Target, an archaeal thioredoxin family protein: MKDIKIKVVGPQNPCKRCKATKSVVEEAVHQHFTSAQQEHITITHVDVSAPETIEAYGLLDTPAVVINDTIVSEGEIPKTDYIKRKLLEFHE

Starting design, a 79-residue minibinder: SSEEEFYRVFVEAYHFLVENGMDREEARRLVYEFLRKVISMDEEERERKIREVVEKFRELRRSGDFEEALRFIEEFLAQ

Modelled complex:
């Protein structure tokens, strides 16, 4: 299985919306992938104001979700089903 | 570092403008113009300006004075 790197982008000290977004992403991963597949999936929190974040993605509306360097959501807490569908696109 | 603090203020300024009702596209354009102007400065001027900007914006953020924050940014861009 190809590695999937998921970044939840927000303030360095995550707010409630960023924590909720990370939970949605975790739920989507746990609901759709086996334990073995999950070993290829990482979920990290990333500081929206870090220079490397701005260089890579520009100024993002938070919370944002980035999967393998593709911005899939910004400025809202995404729905679990949406994240599941996006993850299937990267799985293949 | 002062550069890291500047980028944090840059992002905070964007969110402050949007939270106070500015259109997201307009706020993004305004803060990117601000960023470009600062990074184009000579290193000595840039370092001094960054400290000035960081201090000023943090004061405005604490007071919540949206109109003064916008005026500060616009005056800076007009220089």
């Amino acid at each position: 299985m190809k590695d999937i790197k998921i970044k939840v982008v927000g303030p360095q000290n995550p707010c409630k919306r960023c924590k909720a977004t990370k939970s949605v992403v975790e739920e989507a991963v746990h609901q759709h992938f086996t334990s073995a597949q999950q070993e290829h999936i990482t979920i990290t929190h990333v500081d929206v104001s870090a220079p490397e974040t701005i260089e890579a993605y520009g100024l993002l509306d938070t919370p944002a979700v980035v999967i393998n360097d593709t911005i899939v959501s910004e400025g809202e807490i995404p729905k679990t089903d949406y994240i599941k569908r996006k993850l299937l696109e990267f799985h293949e | 570092s002062s550069e890291e603090e500047f980028y944090r203020v840059f992002v905070e300024a964007y969110h402050f403008l949007v939270e106070n009702g500015m259109d997201r596209e307009e706020a993004r354009r305004l803060v990117y113009e601000f960023l470009r102007k600062v990074i184009s400065m000579d290193e000595e001027e840039r370092e001094r300006k960054i400290r000035e900007v960081v201090e000023k914006f943090r004061e405005l953020r604490r007071s919540g004075d949206f109109e003064e924050a916008l005026r500060f940014i616009e005056e800076f861009l007009a220089q």

The site on the target combines nonpolar residues (Val48, Pro51, Ile54 and Leu59) with polar ones such as Ser49, Glu55 and Asp61. Pro51, Ile54 and Glu55 are helical, and the others lie in loops. The binder faces them with its first two helices.

Every verdict on binding comes from computation, as does every structure, and none is measured. Each design is compared with the parent sequence, meaning the best one up to that point.

What does R8M+V11Q+V31A, with two swaps in the binder's first helix and one in its second, do to the starting design?

Prediction: This design is expected to be a weaker binder, and it cannot be placed reliably on the target. In the parent sequence, Arg8 forms a salt bridge with target Asp47 and hydrogen bonds to Gln12 and Ser49, while binder Val11 nestles among target Val48, Ser49, Ile54 and Leu59. Binder Val31 only grazes the site. Losing the charge or putting an amide against nonpolar residues could each be costly.

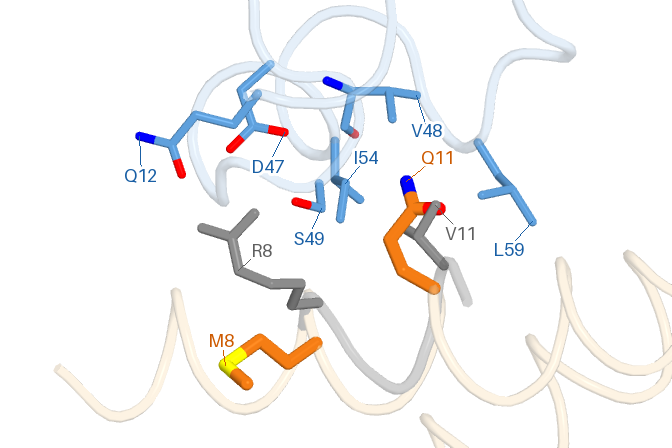
V11Q and R8M overlaid on the parent pose, with old side chains gray, new ones orange, and target residues, including Asp47, Ser49 and Leu59, blue. These views use one predicted model apiece and draw its polar contacts as dashes; only those that persist from model to model count as bonds in the text.

How does Y14Q+R24K, with a swap in each contacting helix, compare?

Prediction: A weaker binder is expected. Binder Tyr14 rests on target Leu59 and hydrogen bonds to Asp61, which also pairs with binder Arg24. Glutamine lacks the ring, and lysine keeps the charge with a shorter reach. Either could loosen the hold on this loop, but the model offers no dependable arrangement to check.

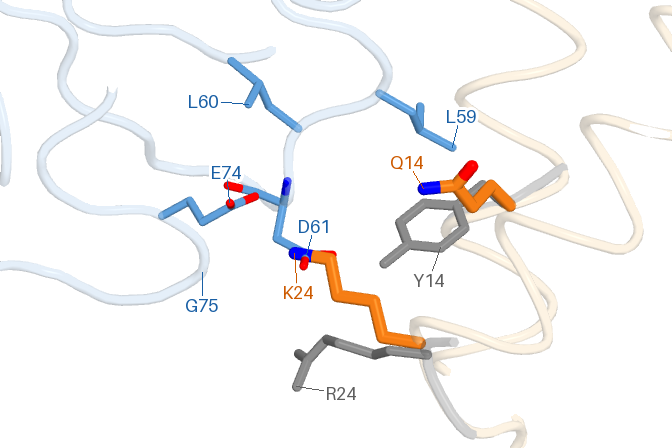
Y14Q and R24K superimposed on the parent pose near target Leu59, Asp61 and Glu74.

Y7W+R28Q enlarges a ring in the first helix and removes a charge from the second. What follows?

Prediction: The pair is expected to give a weaker binder, with its position on the target unresolved. Binder Tyr7 originally lies against target Pro51 and Ile54, and binder Arg28 pairs with target Asp61. Neutral glutamine cannot form that salt bridge, and tryptophan may fit the surface less well.

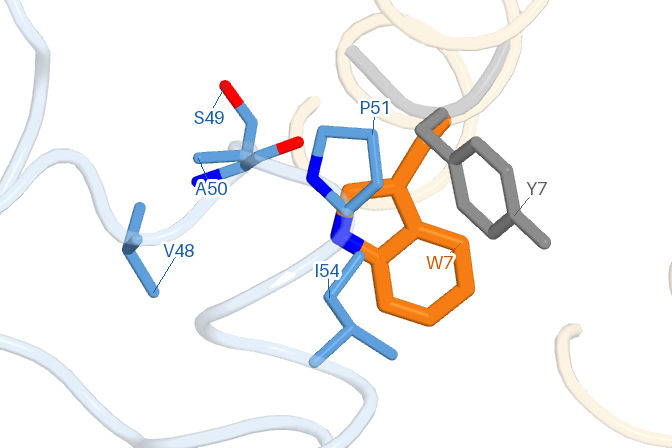
Y7W laid over the parent pose beside target Pro51 and Ile54.

What happens with V11Y alone, in the middle of the first helix?

Prediction: This swap is expected to make a weaker binder, and no convincing complex emerges. Valine offers a compact hydrocarbon group to target Val48, Ser49, Ile54 and Leu59. A long, flat ring with a polar tip is probably a poorer match for that patch.

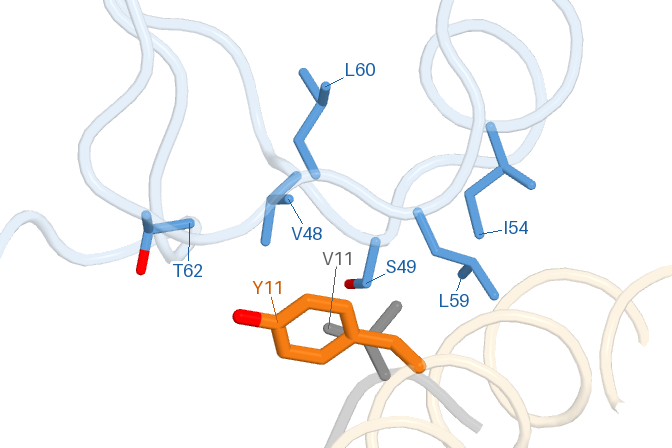
V11Y among target Val48, Ser49, Ile54 and Leu59.

How does H15Y+R24K+R28K fare, with a new tyrosine in the first helix and two new lysines in the second?

Prediction: It is expected to be a stronger binder and becomes the parent sequence. Binder His15 only skimmed target Leu60, Asp61 and Thr62, whereas the longer Tyr15 hydrogen bonds to the Leu60 backbone. Binder Lys28 keeps the salt bridge to target Asp61, which binder Lys24 hardly reaches. Elsewhere, binder Glu4 meets target Pro51, and binder Val11 leaves target Val48. The new hydrogen bond is a plausible source of the gain, though no swap is isolated.

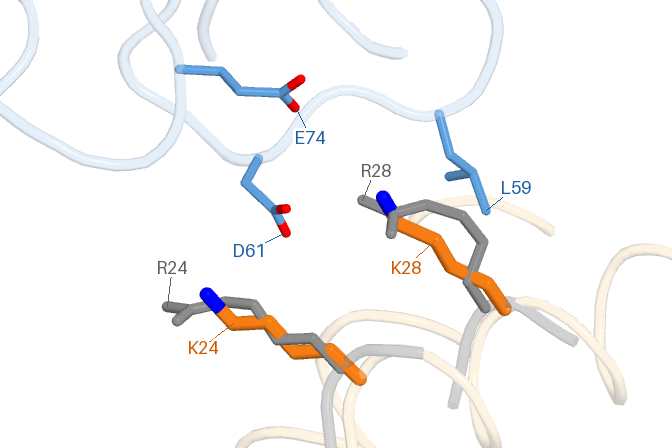
R28K and R24K with target Leu59, Asp61 and Glu74.

With those swaps in place, what is the effect of Y7W+Y15L, both in the first helix?

Prediction: A much weaker binder is expected, with no trustworthy placement. Leucine has no hydroxyl to continue the bond from binder Tyr15 to the target's Leu60 backbone. Tryptophan also changes the ring lying on target Pro51 and Ile54, so both parts of the interface may suffer.

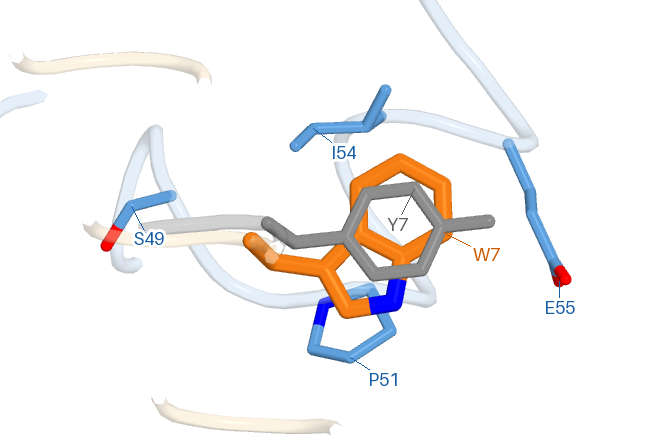
Y7W next to target Pro51, Ile54 and Glu55.

Y7M+Y14Q+K28T replaces two rings in the first helix and a lysine in the second. How does it compare?

Prediction: The design is expected to be a far weaker binder. It gives up the ring against target Pro51 and Ile54, the ring and hydroxyl at Leu59 and Asp61, and a salt bridge to Asp61. Its bound geometry is uncertain, and the cost cannot be divided among the swaps.

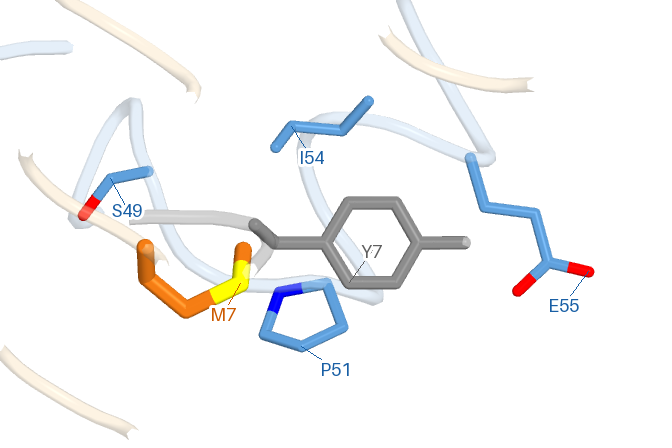
Y7M alongside target Ser49, Pro51 and Ile54.

What about V11Y+K24R+D65S, which alters both contacting helices and a binder loop?

Prediction: This combination is expected to be a weaker binder. Binder Tyr11 reaches target Val48, binder Arg24 regains its salt bridge to target Asp61, and binder position 65 has no lasting contact either way. Binder Tyr7 and Tyr15 add hydrogen bonds to target Glu55 and the Thr62 backbone, respectively. However, binder Phe10 leaves target Ile54 and Leu59, and binder Tyr32 loses its bond to the Leu59 backbone. The new contacts may come at the expense of a better overall fit.

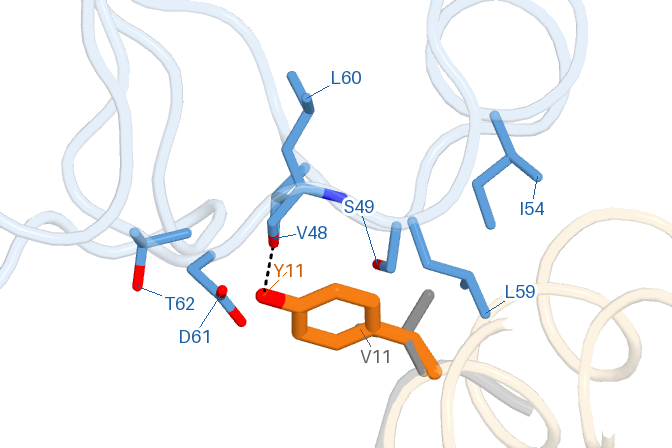
V11Y with target Val48, Leu59 and Thr62.

Does V11L, which adds one carbon to a first-helix side chain, change anything?

Prediction: Yes, a stronger binder is expected, and the swap is carried forward. Binder Leu11 keeps valine's contacts with target Ser49 and Leu59 and extends to Val48, suggesting that it fills the nonpolar patch better. Binder Tyr7 gains a hydrogen bond to target Glu55, and binder Lys28 settles against target Leu59 and bonds to its backbone. Meanwhile, binder Tyr32 loses its grip on Leu59, and binder Phe10 parts from target Ile54.

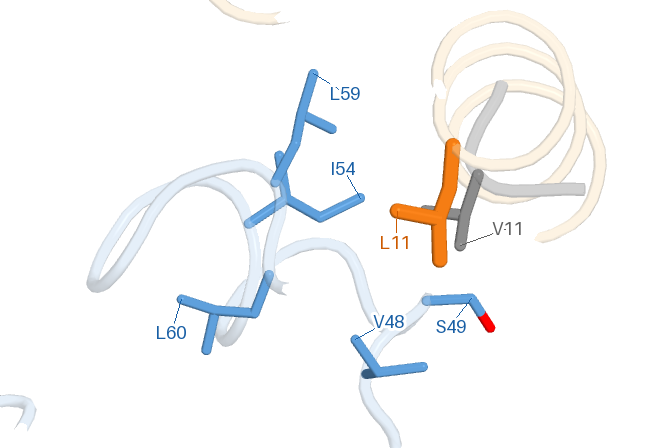
V11L amid target Val48, Ser49 and Leu59.

E3Q+L11R removes a negative charge from the first helix and adds a positive one. What is the result?

Prediction: The result is expected to be a much weaker binder, lacking a well-defined complex. Binder Glu3 only brushes target Pro51, while binder Leu11 sits against target Val48, Ser49 and Leu59. Burying arginine's charge there seems the likelier problem, although neither swap is tested alone.

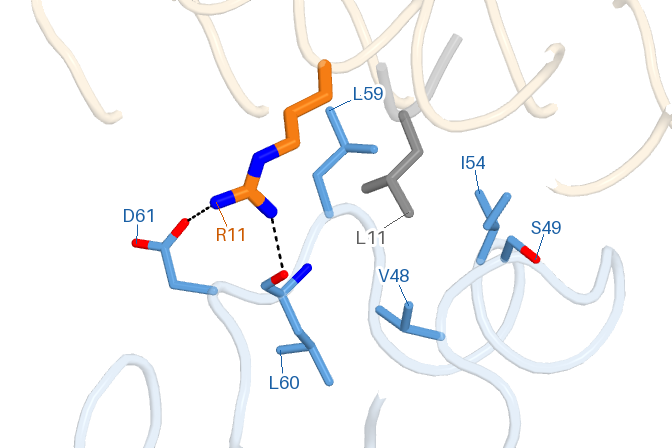
L11R facing target Val48, Ile54 and Leu59.

How does the binder respond to E4Y+Y7L+Y14Q, all along its first helix?

Prediction: It is expected to become a far weaker binder. In the parent sequence, Glu4 touches target Pro51, and binder Tyr7 and Tyr14 combine ring packing with hydrogen bonds to target Glu55 and Asp61, respectively. Leucine supplies no polar group and glutamine no ring. With no reliable arrangement, the role of the new binder Tyr4 is unknown.

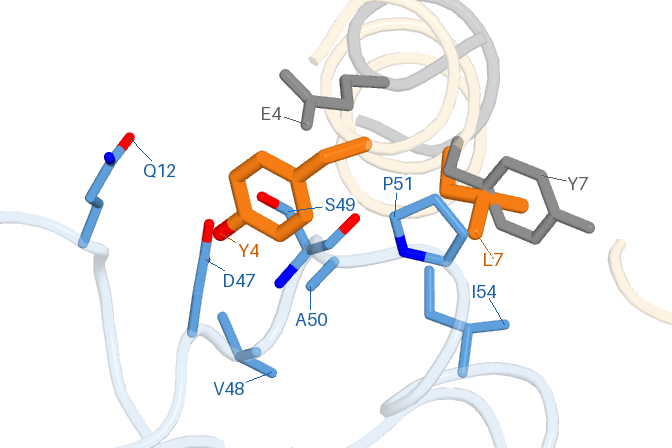
Y7L and E4Y overlaid on the parent pose near target Ser49, Pro51 and Ile54.

What does the first-helix swap L11Y do on its own?

Prediction: A much weaker binder is expected, and its placement is unclear. This single swap ties the loss to binder position 11. Leucine's branched, flexible side chain appears to suit target Val48, Ser49 and Leu59 better than a rigid ring does.

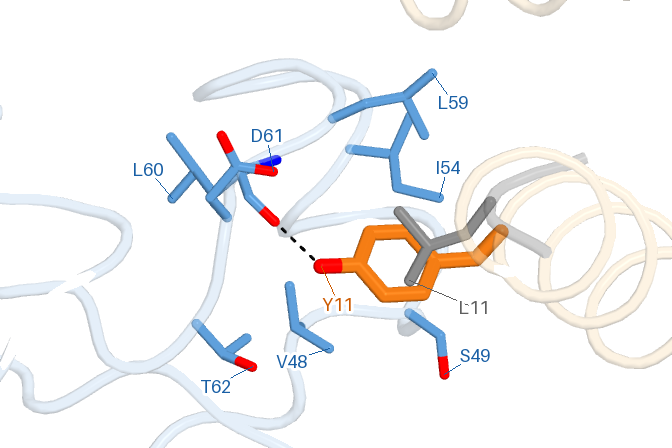
L11Y beside target Val48, Ser49 and Leu59.

Y32M trades a ring in the second helix for a flexible side chain. How does it fare?

Prediction: This design is expected to be a much stronger binder and takes over as the parent sequence. Binder Tyr32 had only glancing contact with target Ile54, Glu55 and Leu59, whereas Met32 presses against Ile54 and Leu59. Methionine is nonpolar and bends readily, which probably lets it follow the contours of these branched side chains.

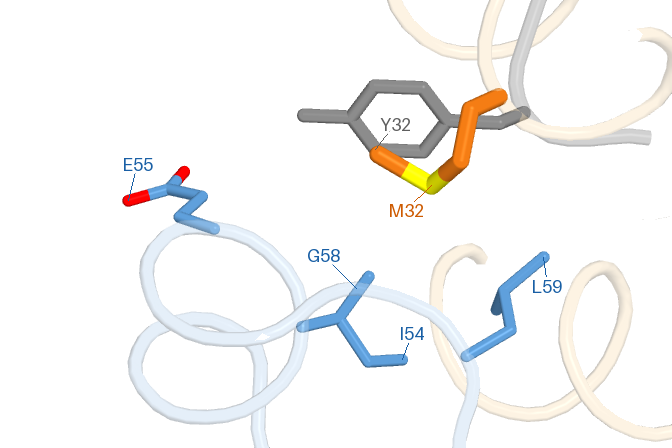
Y32M with target Ile54, Glu55, Gly58 and Leu59.

What comes of F10L+K24R, which shrinks a first-helix residue and restores a second-helix arginine?

Prediction: Together they are expected to make a stronger binder, and both are kept. Binder Phe10 was only marginally touching target Leu59, and Leu10 has no persistent target contact. Binder Lys24 by now forms a salt bridge with target Asp61, as does Arg24. Arginine may meet the carboxylate with better geometry, but the contacts do not clearly explain the gain.

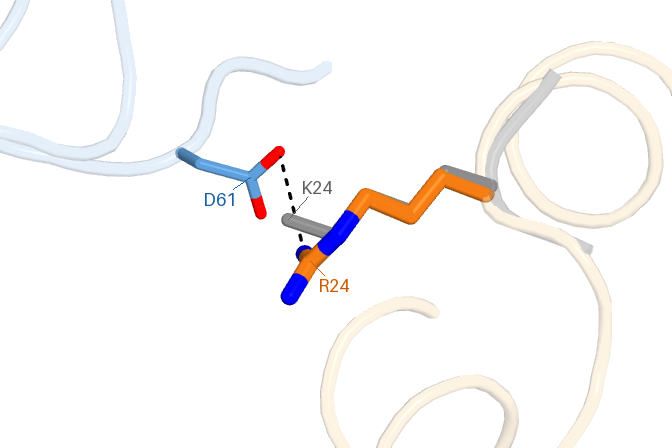
K24R opposite target Asp61.

L11Y+M32H puts a ring into each contacting helix. What is the outcome?

Prediction: The expectation is a weaker binder. Binder Tyr11 keeps leucine's partners and bonds to the target's Leu60 backbone, but binder Tyr15 loses its own bond there. Binder His32 contacts target Gly58 and Leu59 and bonds to the Leu59 backbone, giving up Ile54. At target Asp61, binder Lys28 gains a salt bridge while binder Tyr14 loses packing. The added polar contacts apparently do not repay the loss of nonpolar fit.

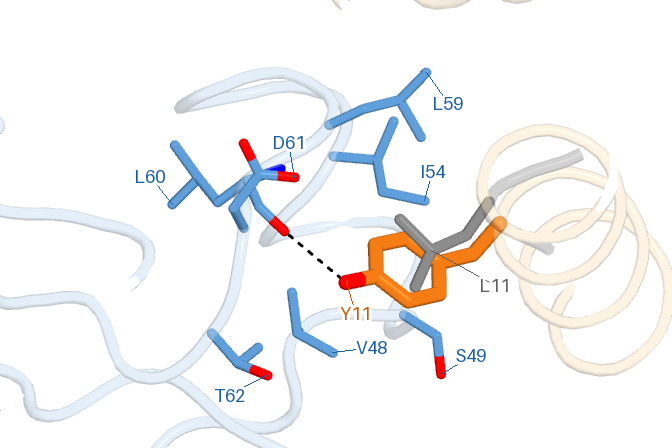
L11Y near target Val48, Leu59 and Leu60.

Does E4K, a charge reversal near the start of the first helix, make a difference?

Prediction: It is expected to be about as strong a binder as the parent sequence, which stays unchanged. Glutamate and lysine both lean on target Pro51, suggesting that this contact uses the side chain's carbon stem and depends little on charge.

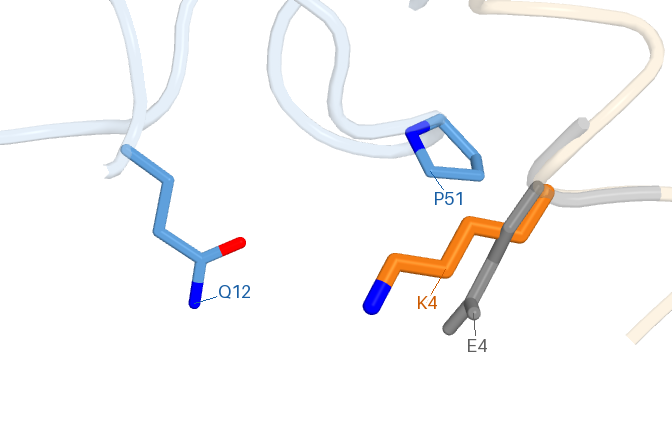
E4K with target Gln12 and Pro51.

What happens when Y7K places a lysine one turn further along that helix?

Prediction: A far weaker binder is expected, with no settled position on the target. Binder Tyr7 covers target Pro51, Ile54 and Glu55 and hydrogen bonds to Glu55. Lysine could in principle pair with that glutamate, so the loss suggests that the broad ring matters more than an opposite charge.

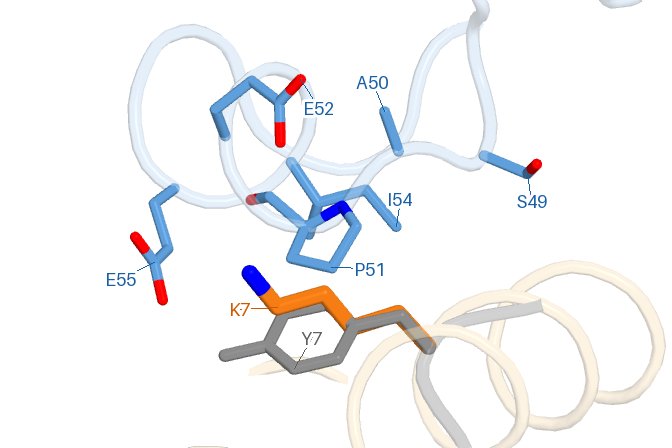
Y7K superimposed on the parent pose by target Pro51, Ile54 and Glu55.

The best design overall carries F10L+V11L+H15Y+R28K+Y32M, with binder position 24 back at its original arginine. It is expected to be a much stronger binder than the starting design, and its interface is modelled with confidence.

Its sequence: SSEEEFYRVLLEAYYFLVENGMDREEAKRLVMEFLRKVISMDEEERERKIREVVEKFRELRRSGDFEEALRFIEEFLAQ

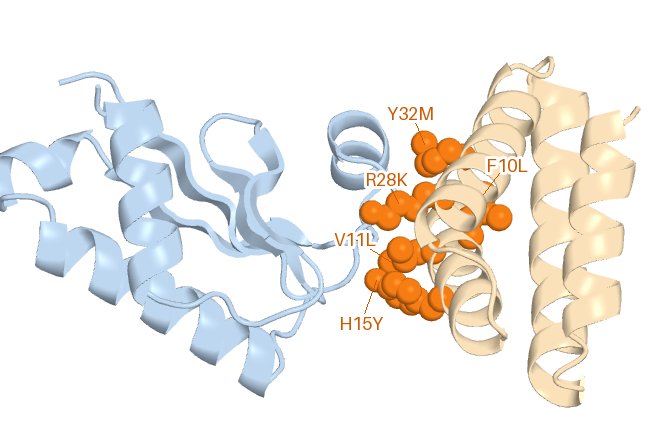
The whole final complex, with the target pale blue, the binder pale orange, and side chains that differ from the start as orange spheres.

For this target, the predictions favor nonpolar, nonaromatic side chains around its Val48, Ile54 and Leu59. Leucine at binder position 11 and methionine at 32 have the clearest support, since each helps as a single swap. Binder Val31 also rests against target Leu59 in the final model.

Around that core, the predictions favor tyrosines: binder Tyr7 over target Pro51, Ile54 and Glu55, binder Tyr14 at target Leu59 and Asp61, and binder Tyr15 reaching the target's Leu60 backbone. Positive side chains meet the nearby acids, with binder Arg24 pairing with target Asp61 and binder Lys28 with target Glu74. The evidence for binder positions 14, 15, 24 and 28 is less direct, because they change only in combination.

Binder position 4 tolerates either charge. The predictions argue against lysine at 7 and tyrosine at 11 and, more tentatively, against other replacements of Tyr7, glutamine at 14, and polar or charged residues at 11. Extra hydrogen bonds do not guarantee stronger predicted binding when nonpolar packing is lost along the way.